The target is an antibiotic biosynthesis monooxygenase from Streptomyces.

Target sequence: MQPAAIEVVRFTVDPANTDKLLAEHPRFAAAVRENCEGLRSLKLLRVDERTWIDVAEWETRAHALKAAEALPELPACRPLFALIDEGLSMDVGEIAAQD

Starting antibody Fv, numbered sequentially along each chain: VH: EVKLEESGGGLVQPGGSLKLSCAASGFDIDYFRMSWVRQTPDKRLELVAATKHDGDKTYYPDSVKGRFTISRDRAKNTLYLQMSSLKSEDTAMYYCTRSEFLYFGPSDYWGQGTLVTVSA VL: DIVMTQSQKFMSTSVGDRVTVTCKASQNIRKVLAWYQQKPGQSPKGLIYSANIRASGVPDRFIGSGSGTDFTLTISNVQSGDLAEYFCQQGRNNRYTFGAGTKLELK

A model of the two together, with the target as the first chain:
């Protein structure tokens, strides 16, 4: 049994597109749940005017990485990806301790 | 079964032109960042052209800006590099590459390359 | 442009050893760094992305580390098949630049 995993993706979006990003993110989340296995939760965090973080919990690290390979070719995901100016980091960590 | 196959390289004189092609199969090029990377005889790698997913947003380093143009033919699933005003410094193996849309992945597929030699 | 420096052009090692290839960026690139392997006569192959995530099919003995300006690729239990050149690449601001490469040779 593999531990649950947290995926953290930091990226930028032109501030003029903030409303579009917020409108598209629920559609992106729905597409992920429909087409990928193992997503437990997804939260979009605003760090500053242009910087955002997606935090996803997955049943396993393998689920997260498999989804990352599949998502670029899903048409339902393209509107969200088109809003991303620059990806800054991606980390996928297994939960080692939790209160 | 992602494949990238470059063609169109060859011997050309300084000032000449060439058009490189990259036929893609196993994926839709519109979903990915596509780029051309060259490897010069001293083995150094240099990005010479890249597009974002929409094809209208392109990048060129100063070394080739104004001389090289990247483009796509969506119907043929093919990437192009139009090269003009070629210089001896442009002699290199030219690779077509694919990167994940999110900019985090490496160029995860590279073609076999096509050799361009610019010499009098 | 962001200059990527690989200070070792050549490294000699033996099967079973641990080797560390270094890469330094001229300015902060956070974790927007990839590593490539190129074997003689072949195209480059992606190994590591986002500084420390192995690409699919890459053995666990390849370990990427670092953030900011200082990055490493560590190869543990070196095998004869690891004879190759290794390049780092940054991708900040959609402007890819590469290190000059480090060639790993077996003794």
């Amino acid at each position: 049994m593999q531990p649950a995993a947290i995926e953290v993706v930091r990226f930028t979006v032109d501030p003029a597109n903030t409303d579009k990003l917020l409108a598209e993110h629920p559609r992106f989340a729905a597409a992920v749940r429909e087409n990928c296995e193992g997503l437990r939760s997804l939260k979009l965090l605003r760090v500053d005017e242009r910087t955002w973080i997606d935090v996803a919990e997955w049943e396993t690290r393998a689920h997260a990485l498999k989804a990352a390979e599949a998502l670029p070719e899903l048409p339902a995901c393209r509107p969200l990806f088109a809003l991303i100016d620059e990806g800054l980091s991606m980390d996928v960590g297994e939960i080692a301790a939790q209160d | 079964e992602v494949k990238l196959e470059e063609s169109g390289g060859g011997l050309v004189q300084p000032g000449g032109s060439l058009k490189l092609s990259c036929a893609a199969s196993g994926f839709d090029i519109d979903y990915f960042r596509m780029s051309w990377v060259r490897q010069t005889p001293d083995k150094r790698l240099e990005l010479v052209a890249a597009t974002k997913h929409d094809g209208d947003k392109t990048y060129y380093p100063d070394s080739v800006k104004g001389r090289f143009t990247i483009s796509r033919d969506r119907a043929k699933n093919t990437l192009y590099l139009q090269m003009s005003s070629l210089k001896s410094e442009d002699t290199a193996m030219y690779y077509c590459t694919r990167s994940e849309f999110l900019y985090f992945g490496p160029s995860d597929y590279w073609g076999q390359g096509t050799l361009v030699t610019v010499s009098a | 442009d962001i200059v990527m420096t690989q200070s070792q052009k050549f490294m000699s090692t033996s099967v079973g050893d641990r080797v560390t290839v270094t890469c330094k960026a001229s300015q902060n690139i956070r974790k927007v760094l990839a590593w490539y392997q190129q074997k003689p006569g072949q195209s480059p192959k992606g190994l590591i992305y986002s500084a420390n995530i192995r690409a699919s099919g890459v053995p666990d003995r390849f370990i990427g580390s670092g953030s900011g300006t200082d990055f490493t690729l560590t190869i543990s239990n070196v095998q004869s098949g690891d004879l190759a050149e290794y390049f780092c690449q940054q991708g900040r601001n959609n402007r890819y630049t590469f290190g000059a490469g480090t060639k790993l040779e077996l003794k």

All structures and effects described here are computed, and none has been confirmed by experiment.

Heavy-chain L102M with light-chain R30K is predicted to be neutral. In CDR-H3, methionine keeps the leucine's packing on target F81 and also reaches I84. In CDR-L1, lysine still rests on target L88, without the arginine's close approach to the like-charged R10. Both mutations conserve side-chain character, and neither is kept.

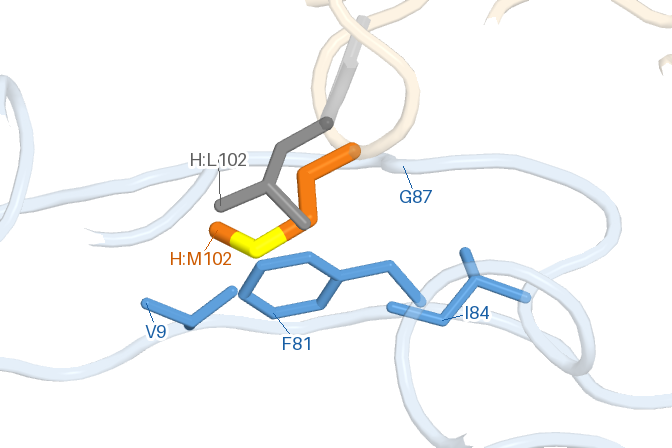
Heavy-chain L102M near target F81 and I84, with the old side chain gray, the new one orange and target residues blue. Dashes in these pictures mark polar contacts in a single prediction; the discussion ignores those that don't recur across predictions.

Heavy-chain F101R/Y103F with light-chain G91D/R92L is predicted to weaken binding. Heavy-chain position 101 leaves target F81 for E69, while F103 finds V9, I84 and G87. Light-chain D91 makes no stable contact, L92 gives up the arginine's salt bridge to target E86, and the unchanged S50 loses its hydrogen bond to the target M90 backbone. These losses may outweigh the new packing, though no single mutation can be blamed.

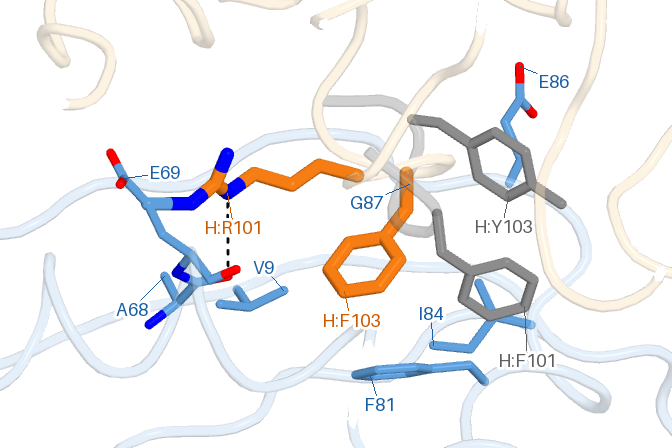
Heavy-chain F101R/Y103F with target V9, E69, F81, I84 and G87.

Heavy-chain E100D/F101P is predicted to strengthen binding. Aspartate, like the glutamate before it, only grazes the target, but is now clear of E69. Proline retains the contact with target F81 and adds P72. Its compact ring may suit this nonpolar helical surface while stiffening CDR-H3, although the two mutations are not separated. The pair enters the working design.

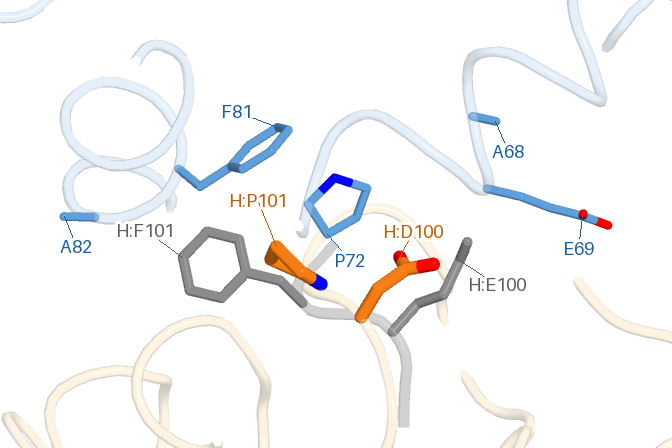
Heavy-chain E100D/F101P beside target A68, E69, P72 and F81.

Light-chain S50G/N93S is predicted to be strongly deleterious. In the working design, S50 of CDR-L2 hydrogen-bonds to the target M90 backbone, and the backbone of N93 in CDR-L3 bonds to target E86. The variant cannot be placed on the target with confidence, so its contacts are unknown. Disturbing both attachments to the same target strand is a plausible cause.

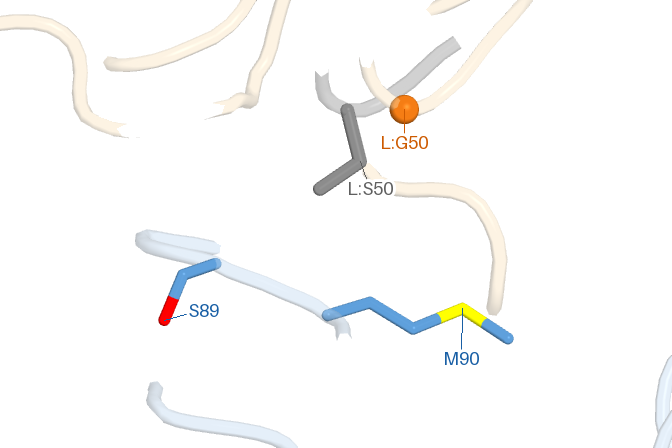
Light-chain S50G with target S89 and M90.

Predicted affinity falls with heavy-chain Y103A and light-chain S50K. Heavy-chain position 103 has no lasting target contact before or after. The lysine lies against target M90 without the serine's hydrogen bond, and light-chain I53 loses its own contact with M90. Heavy-chain R98 also loses a salt bridge to target E73, which instead bonds to the backbone of heavy-chain D28. A long, charged side chain may fit poorly where a small hydroxyl meets the target backbone.

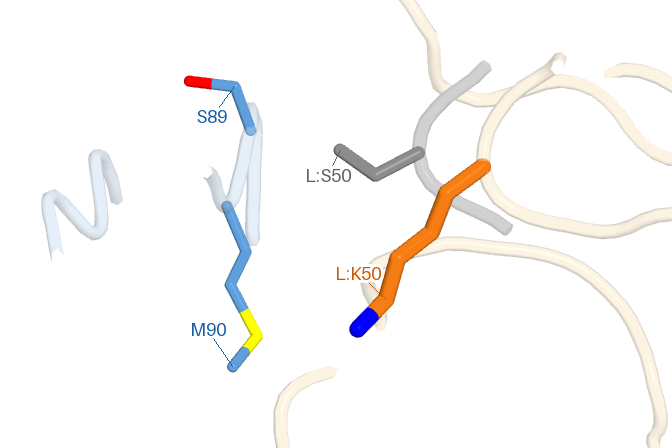
Light-chain S50K next to target S89 and M90.

Heavy-chain Y31D with light-chain S56Y is predicted to diminish binding. In CDR-H1, the tyrosine spreads across target P72, E73, P75 and R78, whereas aspartate engages only R78, through a salt bridge. The new light-chain tyrosine presses on target E69, which serine only brushed. Either the lost packing or the added bulk could be responsible, and the pair is dropped.

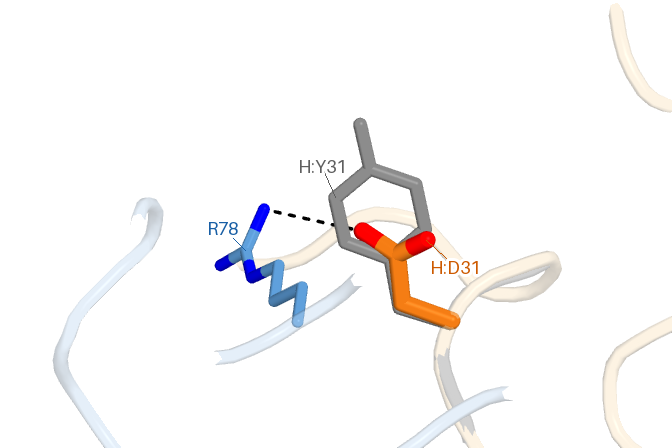
Heavy-chain Y31D and target R78, with the old binder superimposed on the new pose.

Heavy-chain Y103F alone is predicted to be neutral. Without its hydroxyl, the ring settles against target M90, where tyrosine had no persistent contact. This extra nonpolar contact apparently adds little, and the tyrosine stays.

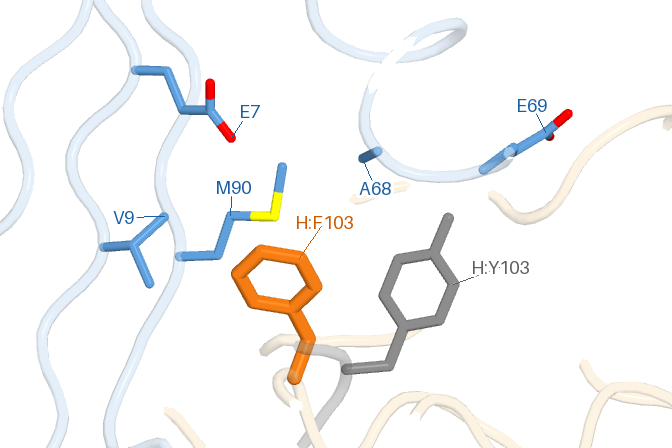
Heavy-chain Y103F amid target E7, V9, A68, E69 and M90.

Light-chain R30E is predicted to boost binding. The arginine sits close to target R10, placing two positive charges together. Glutamate removes that pairing and packs against target L88. Since the earlier variant carrying lysine here was neutral, reversing the charge probably matters more than moving it. E30 joins the working design.

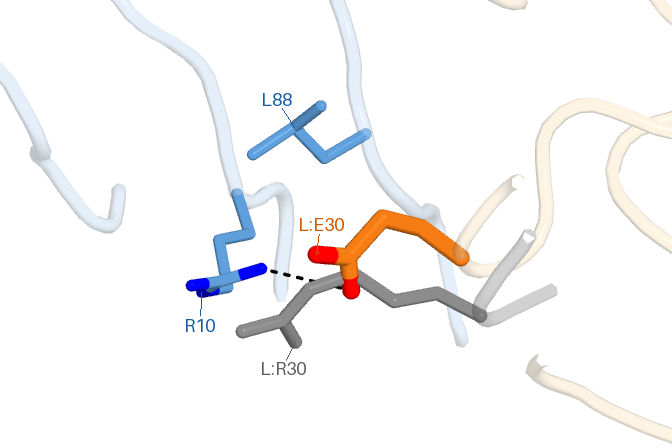
Light-chain R30E near target R10 and L88.

With light-chain R92W, predicted affinity falls sharply. The arginine lies along target E86 and forms a salt bridge with it, while tryptophan contacts L88 instead. A large aromatic ring evidently cannot make up for the loss of a flexible, positive partner for the carboxylate.

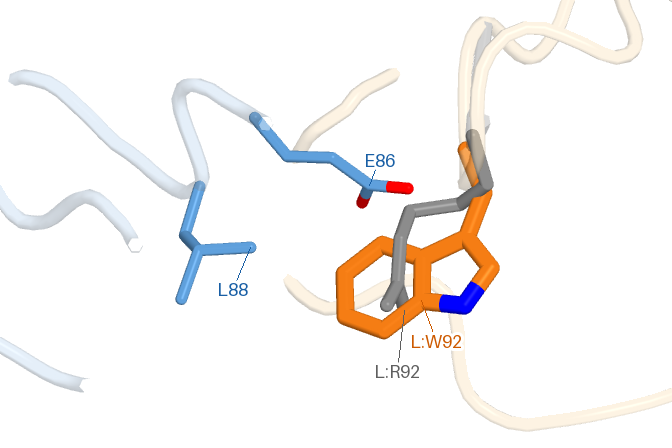
Light-chain R92W with target E86 and L88.

Heavy-chain F32M with light-chain S50I is predicted to be deleterious. Methionine covers target P72 but loses the phenylalanine's contact with E73. Isoleucine packs on target S89 and M90 but has no hydroxyl to offer the M90 backbone. Elsewhere, heavy-chain F104 leaves target V9, and heavy-chain R33 gains a hydrogen bond to the target D85 backbone. Either mutation could contribute to the decline.

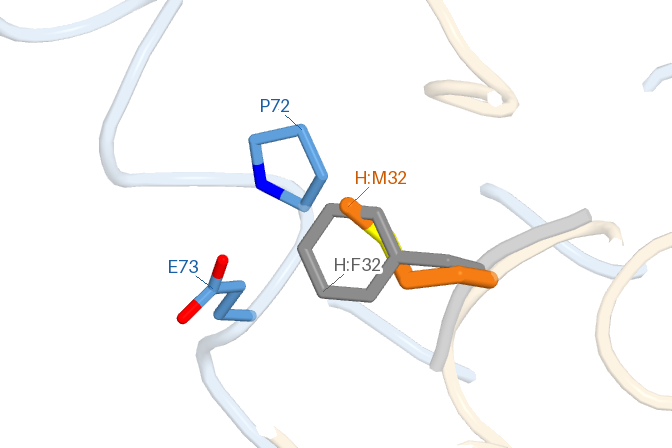
Heavy-chain F32M against target P72 and E73.

Heavy-chain D30E with light-chain S50I is predicted to weaken binding. Glutamate forms a salt bridge with target R78, replacing a hydrogen bond from the aspartate's backbone. Isoleucine again trades the serine's hydrogen bond for packing, and heavy-chain F104 again leaves target V9. Light-chain K31 also loses its backbone pairing with target L88. The shared S50I is the likelier cause, perhaps because its branched side chain displaces the target strand.

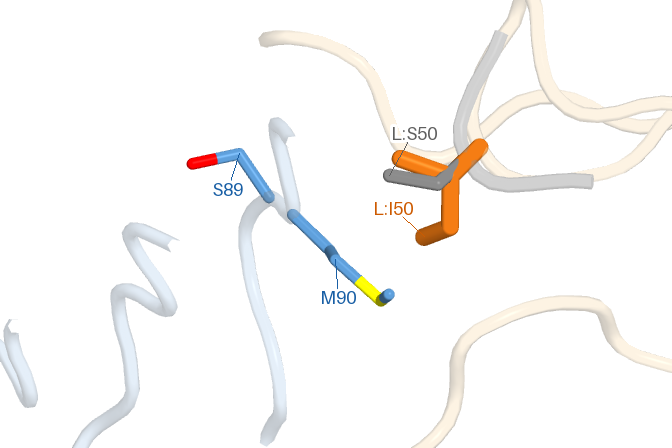
Light-chain S50I beside target S89 and M90.

Heavy-chain F32Q with light-chain S56P leaves predicted affinity about the same. Glutamine exchanges aromatic packing on target P72 and E73 for a hydrogen bond to E73, and proline rests against target E69. Heavy-chain R33 gains bonds to the backbone of target I84 and D85, while light-chain R54 approaches the like-charged target R61. Gains and losses may cancel, and the working design is unchanged.

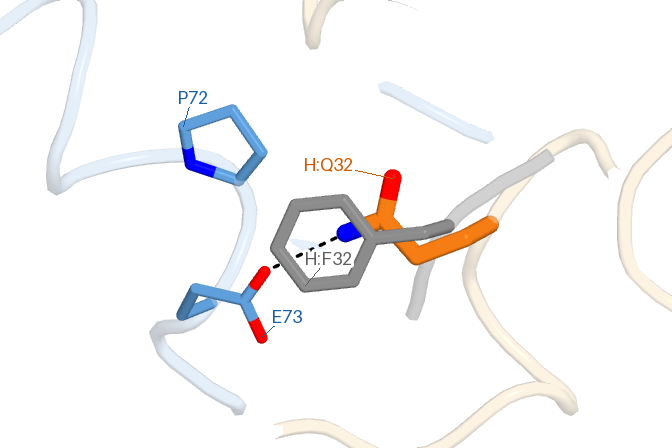
Heavy-chain F32Q with target P72 and E73.

Predicted affinity rises with heavy-chain Y31D/L102R and light-chain N52T/A55L. Heavy-chain L102 packs among target A68, L71, P72 and F81. Arginine keeps F81, reaches I84 and hydrogen-bonds to the A68 backbone, while its own backbone pairs with target G87. Heavy-chain D31 forms a salt bridge with target R78 and touches P72. Light-chain T52 loses the asparagine's hydrogen bond to target D91, and position 55 stays out of contact. Heavy-chain K52 gains a bond to the target I84 backbone, and heavy-chain R98 loses its salt bridge to target E73.

Because Y31D also appeared in a deleterious variant, R102 is an attractive explanation, with a nonpolar stem for packing and a polar tip for hydrogen bonding. Its contribution is not isolated, however, and all four mutations are carried forward.

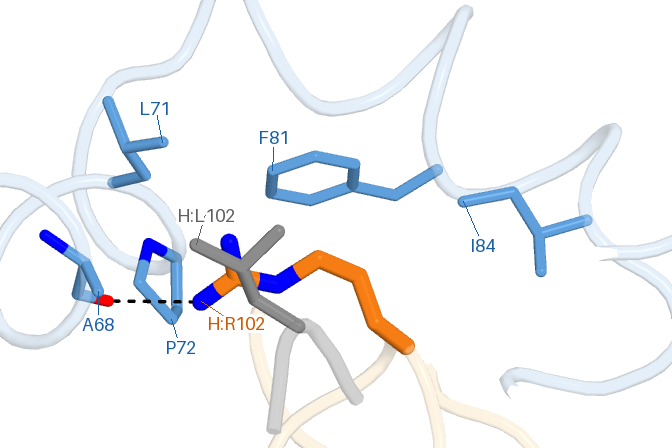
Heavy-chain L102R among target A68, L71, P72, F81 and I84.

Light-chain R92F is predicted to diminish binding. Phenylalanine only skims target E86 and L88, both of which the arginine packs against, and the salt bridge to E86 disappears. New contacts from heavy-chain K52 and H53 to target A82 and R78, respectively, do not compensate. Leucine, tryptophan and phenylalanine all forfeit this salt bridge, which points to a need for positive charge.

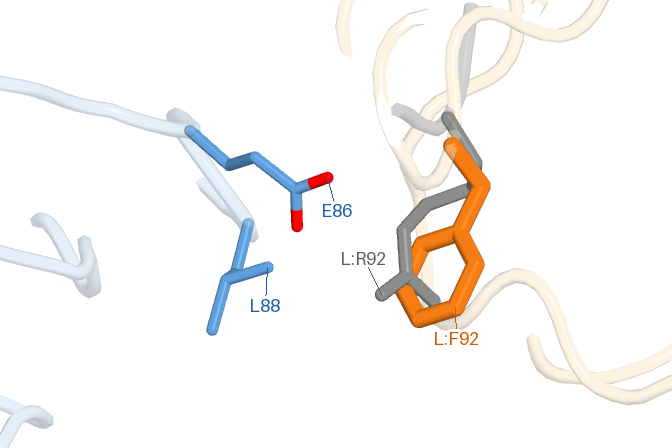
Light-chain R92F near target E86 and L88.

Light-chain I29V is predicted to be neutral. Neither side chain makes a sustained contact with the target, so trimming a methyl group from this CDR-L1 residue seems to matter little. Isoleucine is retained.

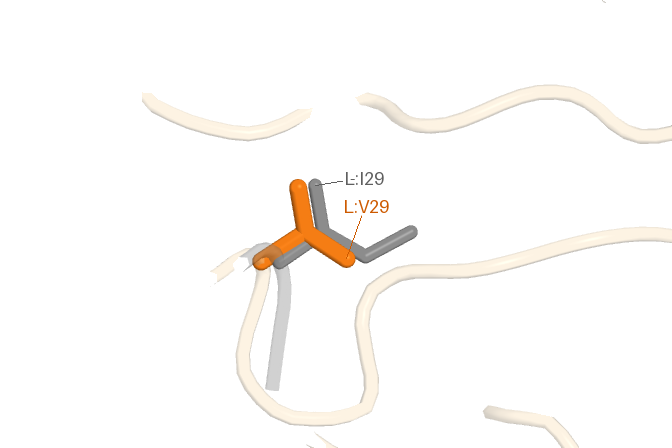
Light-chain I29V, with no target residue near enough to be drawn.

Heavy-chain D56S with light-chain Y96A is predicted to be beneficial. Neither position, in CDR-H2 and CDR-L3 respectively, holds a contact with the target before or after. Heavy-chain K52 does gain packing on target A82 and a hydrogen bond to its backbone. The loops may settle differently, but direct contacts do not explain the improvement. Both mutations are kept.

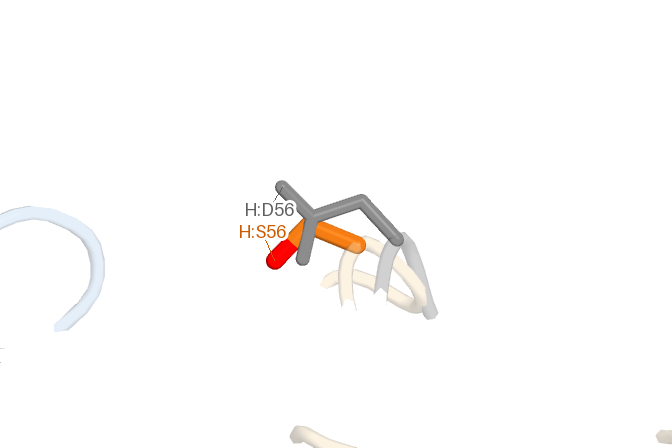
Heavy-chain D56S, with no target residue close enough to be shown.

The best design combines heavy-chain Y31D/D56S/E100D/F101P/L102R with light-chain R30E/N52T/A55L/Y96A. It is predicted to bind much more strongly than the starting antibody, and its interface is modelled with confidence.

Final sequence: VH: EVKLEESGGGLVQPGGSLKLSCAASGFDIDDFRMSWVRQTPDKRLELVAATKHDGSKTYYPDSVKGRFTISRDRAKNTLYLQMSSLKSEDTAMYYCTRSDPRYFGPSDYWGQGTLVTVSA VL: DIVMTQSQKFMSTSVGDRVTVTCKASQNIEKVLAWYQQKPGQSPKGLIYSATIRLSGVPDRFIGSGSGTDFTLTISNVQSGDLAEYFCQQGRNNRATFGAGTKLELK

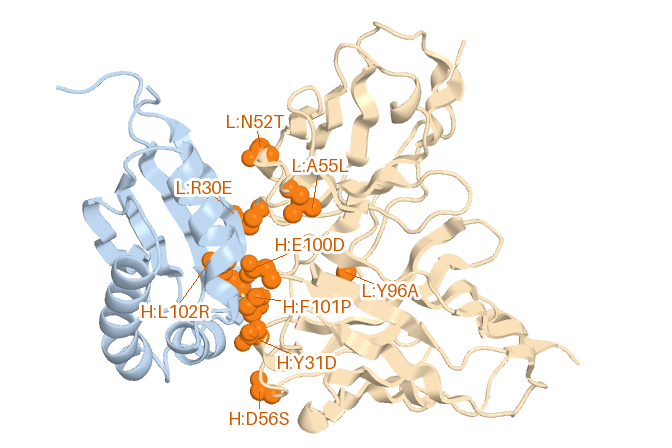
The whole final complex, with the target pale blue, the binder pale orange and the side chains that differ from the start as orange spheres.

The predictions favor a binder that covers the nonpolar surface around target P72, F81 and I84 while hydrogen-bonding to the strand from E86 to D91. The heavy chain supplies the cover through F32, H53, a compact P101 and a long R102 that also bonds to the target backbone. Heavy-chain D28 and D31 pair with target R78, and heavy-chain K57 with target D85, although the separate value of these salt bridges is unresolved.

Along the strand, the clearest preferences belong to the light chain: an acid at position 30 opposite target R10, and arginine at 92 opposite target E86. A small hydroxyl at light-chain position 50 also appears favored for the target M90 backbone, though it was never replaced alone. Light-chain K31 adds a salt bridge to target D91, and light-chain V32, Y49 and I53 pack on target L88 and M90. The predictions argue against positive charge facing target R10, and against trading the polar contacts of light-chain S50 or R92 for hydrophobic bulk.